The starting design is a nanobody modelled against a largely helical patch of the terminase small subunit.

Target sequence: MKTSEFVSQARDEIYQGWTQDSYRNDQGVCVLGALDRVALHNLHQGPEETVKARAKAQKEIEKMAEELFPDVWNGSIPALNDSSSTTKDDVLNLLDKTTIGLEERGE

Starting binder sequence: QWQLVESGGGLVQAGGSLRLSCTASGFSVSDYTMGWYRQTAGNEREWVAFIKTDGTTEYADSVKGRFTISRDNAKNTVYLQMNSLKPEDTAVYYCAAIIISEGEISWGQGTPVTVSS

The predicted pose of the binder on its target:
Amino acid sequence: MKTSEFVSQARDEIYQGWTQDSYRNDQGVCVLGALDRVALHNLHQGPEETVKARAKAQKEIEKMAEELFPDVWNGSIPALNDSSSTTKDDVLNLLDKTTIGLEERGE
Amino acid sequence: QWQLVESGGGLVQAGGSLRLSCTASGFSVSDYTMGWYRQTAGNEREWVAFIKTDGTTEYADSVKGRFTISRDNAKNTVYLQMNSLKPEDTAVYYCAAIIISEGEISWGQGTPVTVSS
């Protein structure tokens, strides 16, 4: 699967429910939890493809996070996700812009 | 140095049973999603079963009700109990440790299973 498709699916997981300070709970998933959920849903089709897409998706999200949140970003997706200044809309925008950038490169 | 060693494959008649074992070294099988895949000549590896870190299991439709994945954390071993075997189950069976966070899969060497009609 393309990396852009992977990030878009993670965005859909976050849209259905997002949480802080936990991988998952009654409210939803954090960013890394969303990536893991997408990976688990796709492992049956192509496990090596899937884990590569998961790894690249995380790296691309990190690049976009540094650009969009320079005052919060410290190299850590969990720290960004769990920051008191981070909202669900911030996370959705991060994933949307990451998806768009990947699609523009055909990835 | 992570290592997975499969055993228990062999020749069996249709309707028979085999138990495959996969013993890990270098990591604990309880820390990762563990799985079994199988491959016939000229084809991609086909997913068979998962056991997740929380102990939940999933199966391919073709093996549901016949195969059971389990693990023994004390022996650091994952099992695939294969019952009611069919000639279509003939394949090389591979154990996998799926390291989602690192984007990696650790594969065993494979154990061949032949089901004769």

All structures and binding effects here are predicted, not measured. Numbering runs sequentially along each chain, not by an antibody scheme.

In the binder's CDR3 loop, I98 rests on the target's L43, I100 on D36, A39, L40 and R54, and I105 on P47, E48 and V51. F50 of CDR2 also meets L43. From the framework, W47 lies against the target's H44, while Y37 and W107 touch its P47 and hydrogen-bond to the L43 backbone and E48, respectively. Each variant is made from, and compared with, the best design so far: the incumbent.

## S28T

Is binding stronger or weaker with S28T? Neither; it is predicted to be about equal. This CDR1 position makes no lasting target contact as serine or threonine. The starting design remains the incumbent.

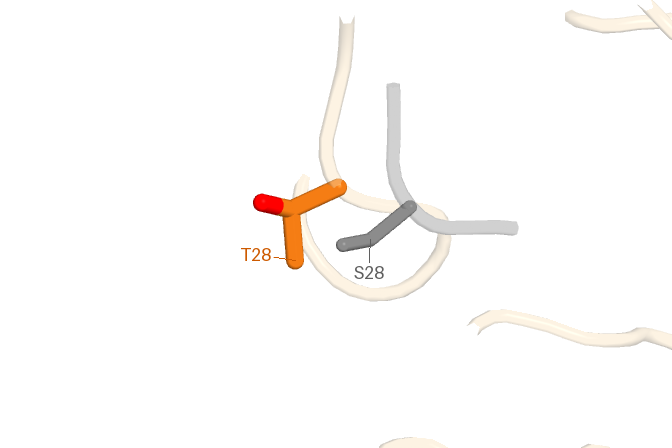
S28T, with the old side chain gray and the new orange; target residues, blue in other close-ups, are too distant to appear. Dashes in these pictures mark polar contacts in a single prediction; only those that persist from model to model count as bonds in the text.

## D54G

Does the D54G variant bind more tightly or more loosely? It is expected to bind about as well. The CDR2 aspartate only grazes the target's R24, so losing that contact apparently costs little, despite their opposite charges. The incumbent stays.

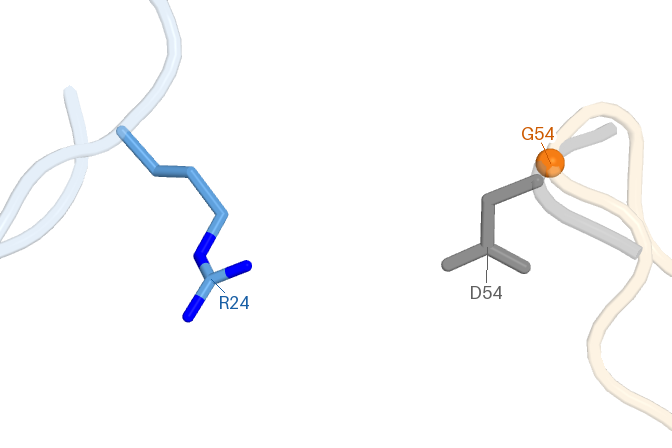
D54G near the target's R24.

## I98W and G103M

Does binding get worse or better with I98W and G103M? Worse, the prediction says. In the incumbent's CDR3, I98 meets the target's L43, and G103 skims V51, K52 and A55. Either larger side chain might crowd the interface, but the variant has no reliable pose to inspect.

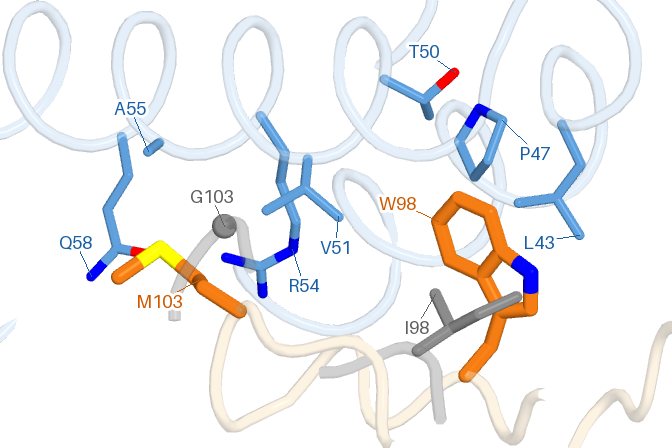
I98W and G103M with target residues including L43, V51 and A55.

## E104M and I105F

Could E104M with I105F weaken the interaction? Yes, it is predicted to. E104 only brushes the target's V51, whereas I105 nestles against P47, E48 and V51. An aromatic ring may fit poorly there, though the pose is uncertain and neither substitution is isolated.

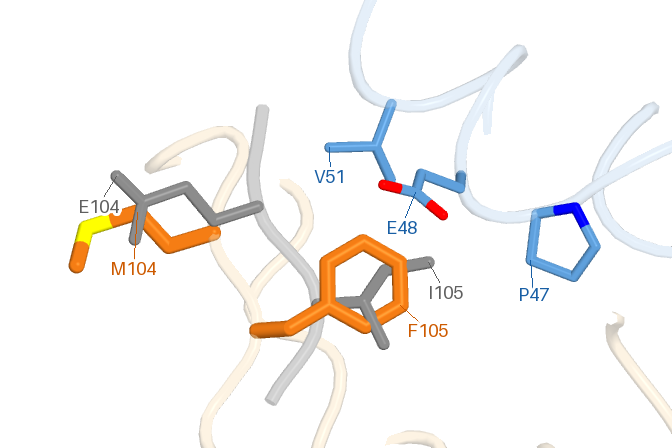
E104M and I105F beside the target's P47, E48 and V51.

## I105N

Does I105N reduce binding? Yes, computed binding falls. No dependable pose emerges, but a polar amide is plausibly a poor replacement for isoleucine against the target's nonpolar P47 and V51.

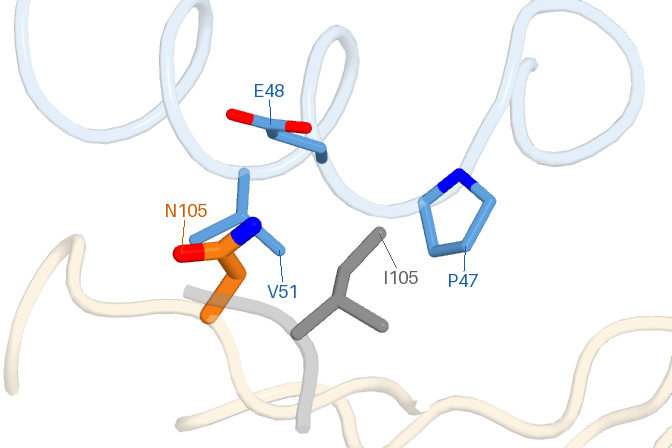
I105N with the target's P47, E48 and V51.

## I98S

Which word suits binding with I98S, stronger or weaker? Weaker, by prediction. Small, polar serine probably cannot replace isoleucine's hydrophobic contact with the target's L43, although its placement is unresolved.

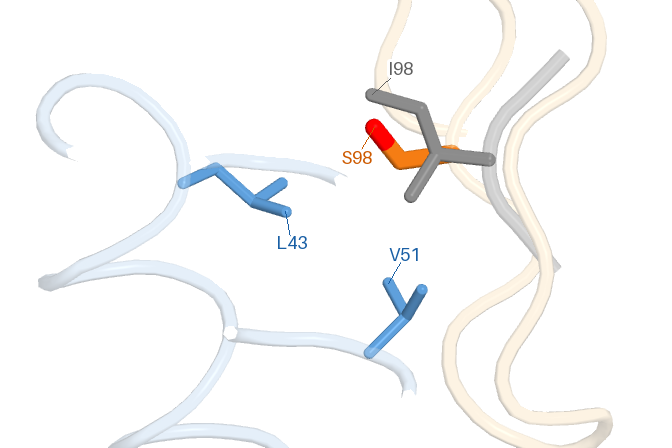
I98S with the target's L43 and V51.

## E104Q

Does E104Q tighten or loosen the binder's hold? Neither; modelled binding is similar. Glutamine brushes the target's V51 just as glutamate does, suggesting that the charge here matters little. The incumbent keeps E104.

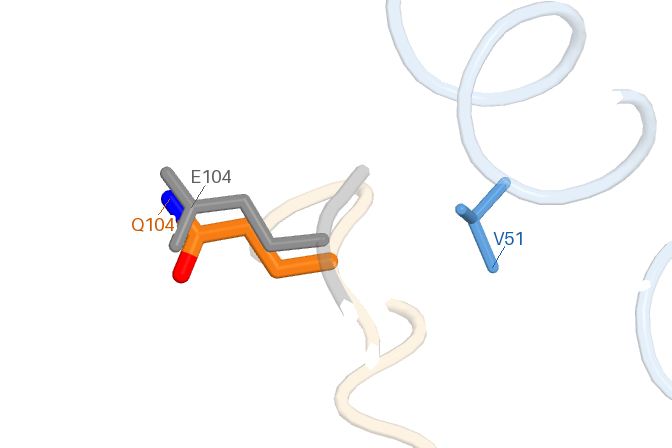
E104Q near the target's V51.

## G103Y and I105R

Is binding worse or better with G103Y and I105R? It is expected to be worse. Tyrosine adds bulk where glycine skims the target's V51, K52 and A55, and arginine brings charge to a largely nonpolar contact. Arginine could in principle pair with the target's E48, but no trustworthy pose supports that, and either substitution could be responsible.

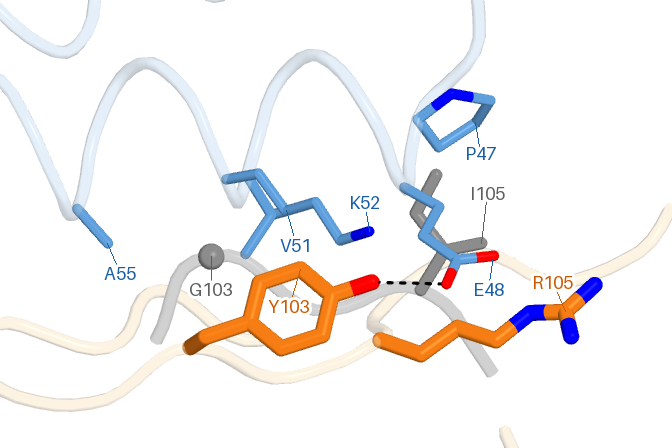
G103Y and I105R with the target's P47, E48, V51, K52 and A55.

## I105W

Could I105W weaken the interaction? Yes, weaker binding is predicted. The new contacts cannot be assigned with confidence, but hydrophobicity alone seems insufficient: the target's P47, E48 and V51 may suit a compact aliphatic side chain better than a broad ring.

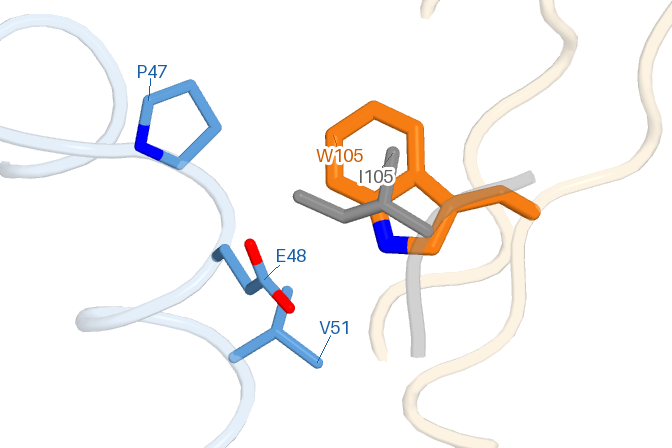
I105W beside the target's P47, E48 and V51.

## G103L

Does G103L reduce binding? Yes, in the model it does, and the pose becomes uncertain. Glycine already skims the target's helix at V51, K52 and A55, so leucine may lack room. That would also fit the paired variants carrying methionine or tyrosine here.

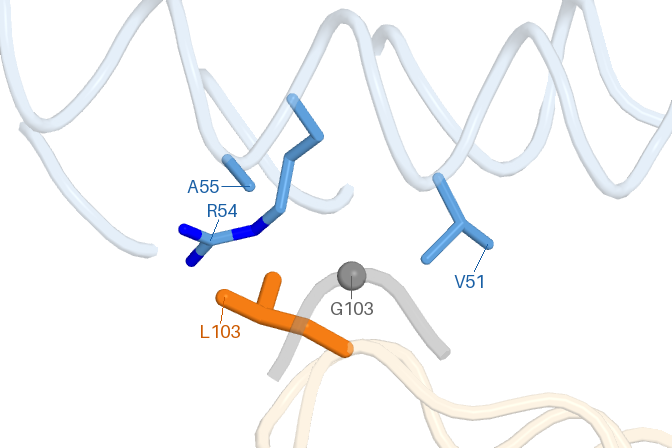
G103L with the target's V51, R54 and A55.

## E58N

Is binding stronger or weaker with E58N? Stronger, the prediction says, and this variant becomes the incumbent. The CDR2 glutamate has no stable contact, while asparagine lightly touches the target's H44. Elsewhere, the binder's W47 and I98 gain contact with P47, I98 leaves L43, and W107 loses its hydrogen bond to E48. The light touch hardly explains the gain, which may come from this wider resettling.

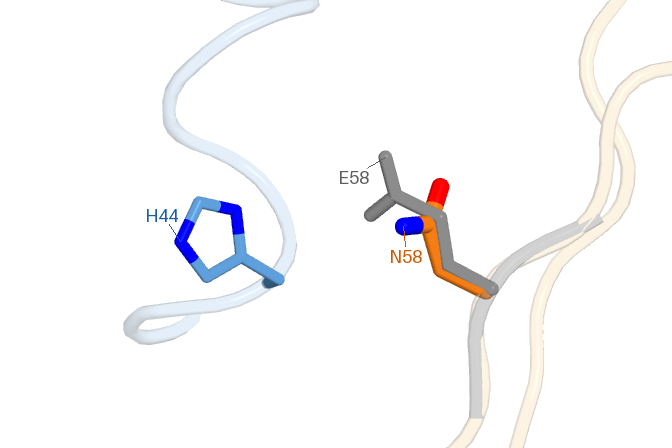
E58N near the target's H44, with the old binder laid onto the new pose.

## S28T and G103S

Does adding S28T and G103S make binding tighter or looser? Far tighter, as computed, and both are carried forward. T28 still makes no lasting contact. Where glycine only grazes the target's V51 and A55, S103 rests against both and hydrogen-bonds to R54 and the A55 backbone. The binder's S101 backbone also gains a bond to R54.

Since S28T alone changes little in the starting design, G103S probably supplies the gain. Serine seems small enough to fit while offering a hydroxyl to nearby polar groups.

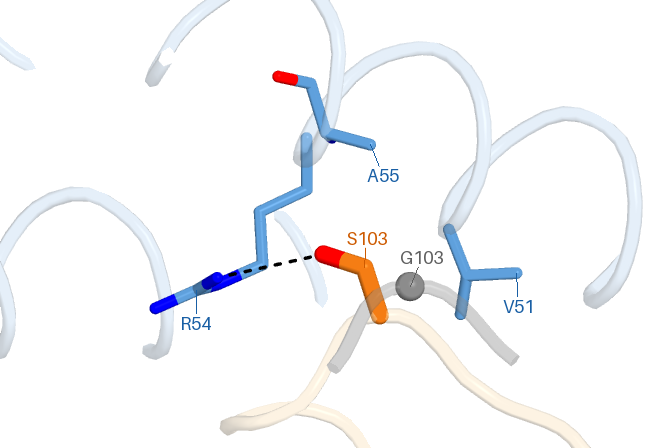
G103S with the target's V51, R54 and A55.

## T33V

Does binding get worse or better with T33V? Better, by prediction, making this the incumbent. Both side chains reach from CDR1 to the target's L43, but valine swaps a hydroxyl for a methyl, probably a better partner for leucine. The binder's Y37 also gains a hydrogen bond to the E48 backbone, while its K52 and S103 lose their packing against the target's L40 and V51, respectively.

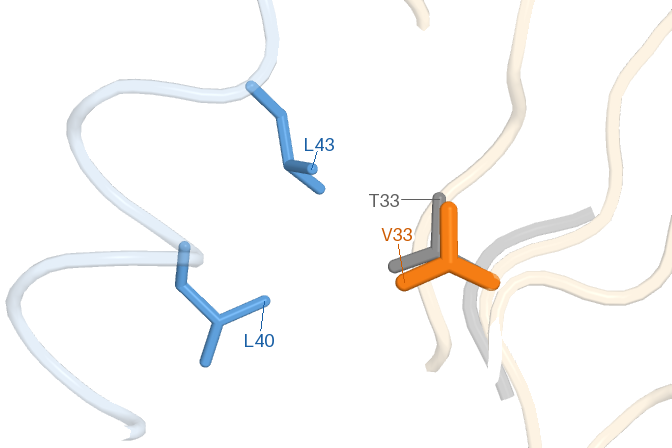
T33V beside the target's L40 and L43.

## I100A

Could I100A weaken the interaction? Yes, the predicted loss is large. In the incumbent, I100 lies against the target's D36, L40 and L43, and its backbone hydrogen-bonds to R54. The variant has no reliable pose, but alanine is presumably too short to cover that surface.

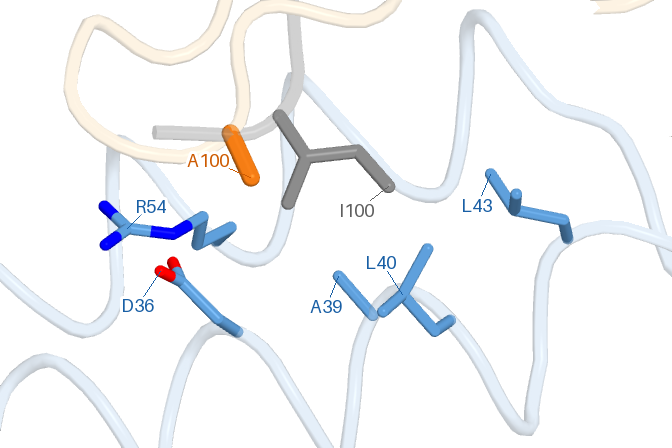
I100A with the target's D36, A39, L40, L43 and R54.

## I100L

Does I100L reduce binding? Yes, modelled binding drops sharply. Leucine touches the target's D36, L40 and R54 but loses L43 and the backbone bond to R54. Hydrogen bonds from the binder's Y37, K52 and S101 to the target's E48, L40 and R54, respectively, also disappear. Leucine and isoleucine are the same size, so where the side chain branches appears to matter.

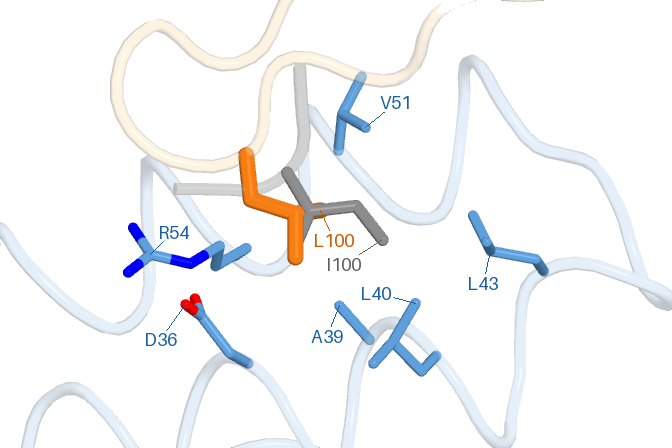
I100L with target residues including D36, L40, L43 and R54.

## I100D

Would you expect stronger or weaker binding with I100D? The prediction is far weaker. Its placement is uncertain, but aspartate would bring negative charge to the target's nonpolar L40 and L43 and like-charged D36, probably outweighing any attraction to R54.

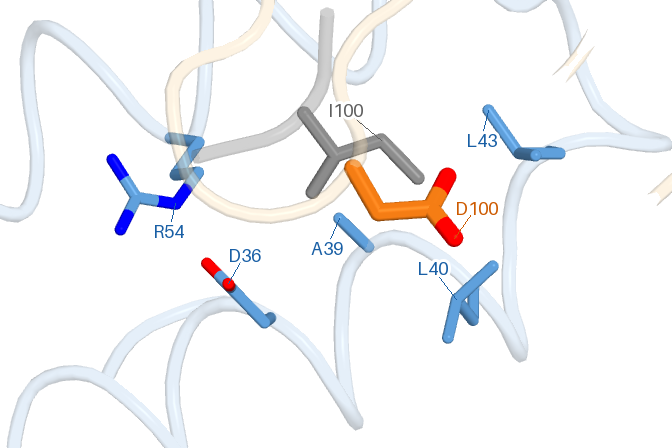
I100D laid onto the earlier design's pose, with the target's D36, A39, L40, L43 and R54.

## S101E

Does the S101E variant bind more tightly or more loosely? Neither; computed binding is about the same. This CDR3 residue bonds to the target's R54 through its backbone before and after, which may explain the tolerance. The incumbent keeps serine.

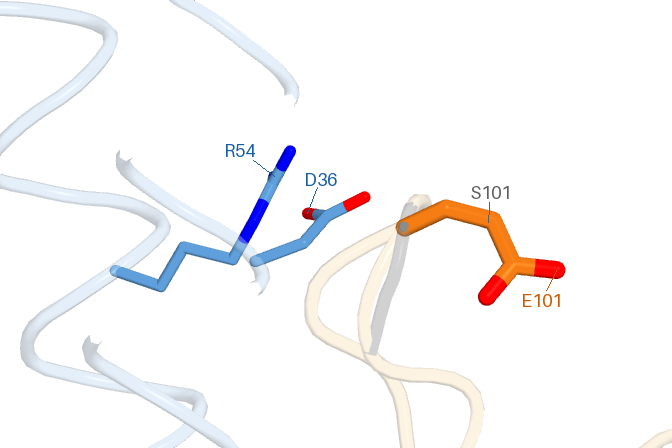
S101E with the target's D36 and R54.

## V33G and I100T

Is binding worse or better with V33G and I100T? Much worse, according to the model. Glycine removes a side chain that meets the target's L43, while threonine keeps isoleucine's branching but offers less nonpolar surface to L40 and L43. No dependable pose emerges, and the two effects cannot be separated.

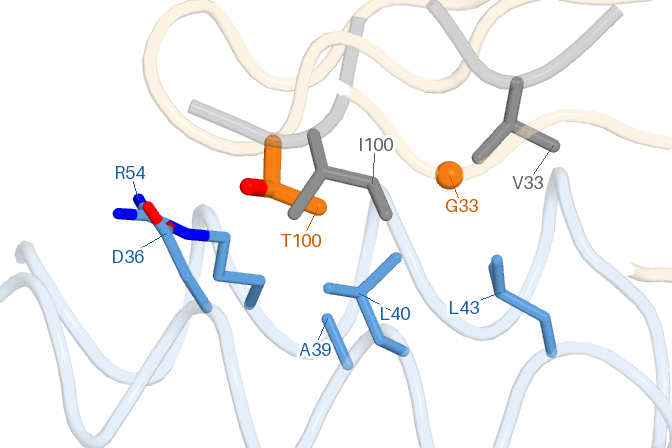
V33G and I100T with the target's D36, A39, L40, L43 and R54.

## What the target wants

The best design carries S28T, T33V, E58N and G103S. It is predicted to bind far better than the start, with moderate confidence in its modelled interface.

Final binder sequence: QWQLVESGGGLVQAGGSLRLSCTASGFTVSDYVMGWYRQTAGNEREWVAFIKTDGTTNYADSVKGRFTISRDNAKNTVYLQMNSLKPEDTAVYYCAAIIISESEISWGQGTPVTVSS

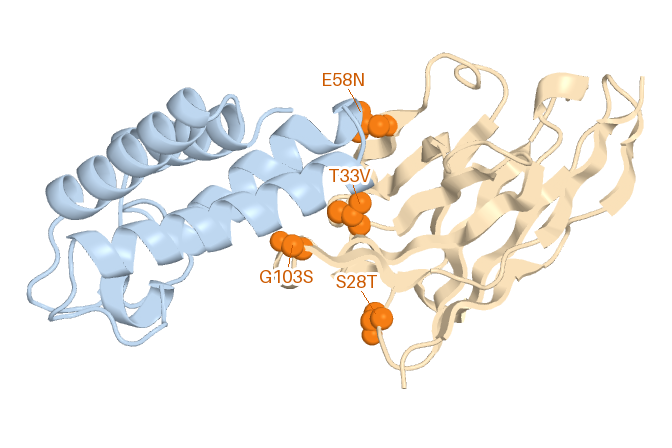
The final complex, with the target pale blue, the binder pale orange and side chains that differ from the start as orange spheres.

The predictions favor closely fitted nonpolar side chains over the target's L40, L43, P47 and V51: valine at binder position 33 and isoleucine at 98, 105 and especially 100. The binder's aromatic Y37, W47 and F50 cover the stretch from L43 to P47, and asparagine is preferred to glutamate at binder position 58.

They also favor hydrogen bonds around this patch. A small serine at binder position 103 reaches the target's R54 and A55 backbone, the backbones of I100 and S101 engage R54, and the binder's Y37 and K52 hold the target backbone at E48 and L40.

The changes to avoid are bulk at binder position 103, polar or large aromatic side chains at 98 and 105, and shortening, charging or rebranching I100, even to leucine.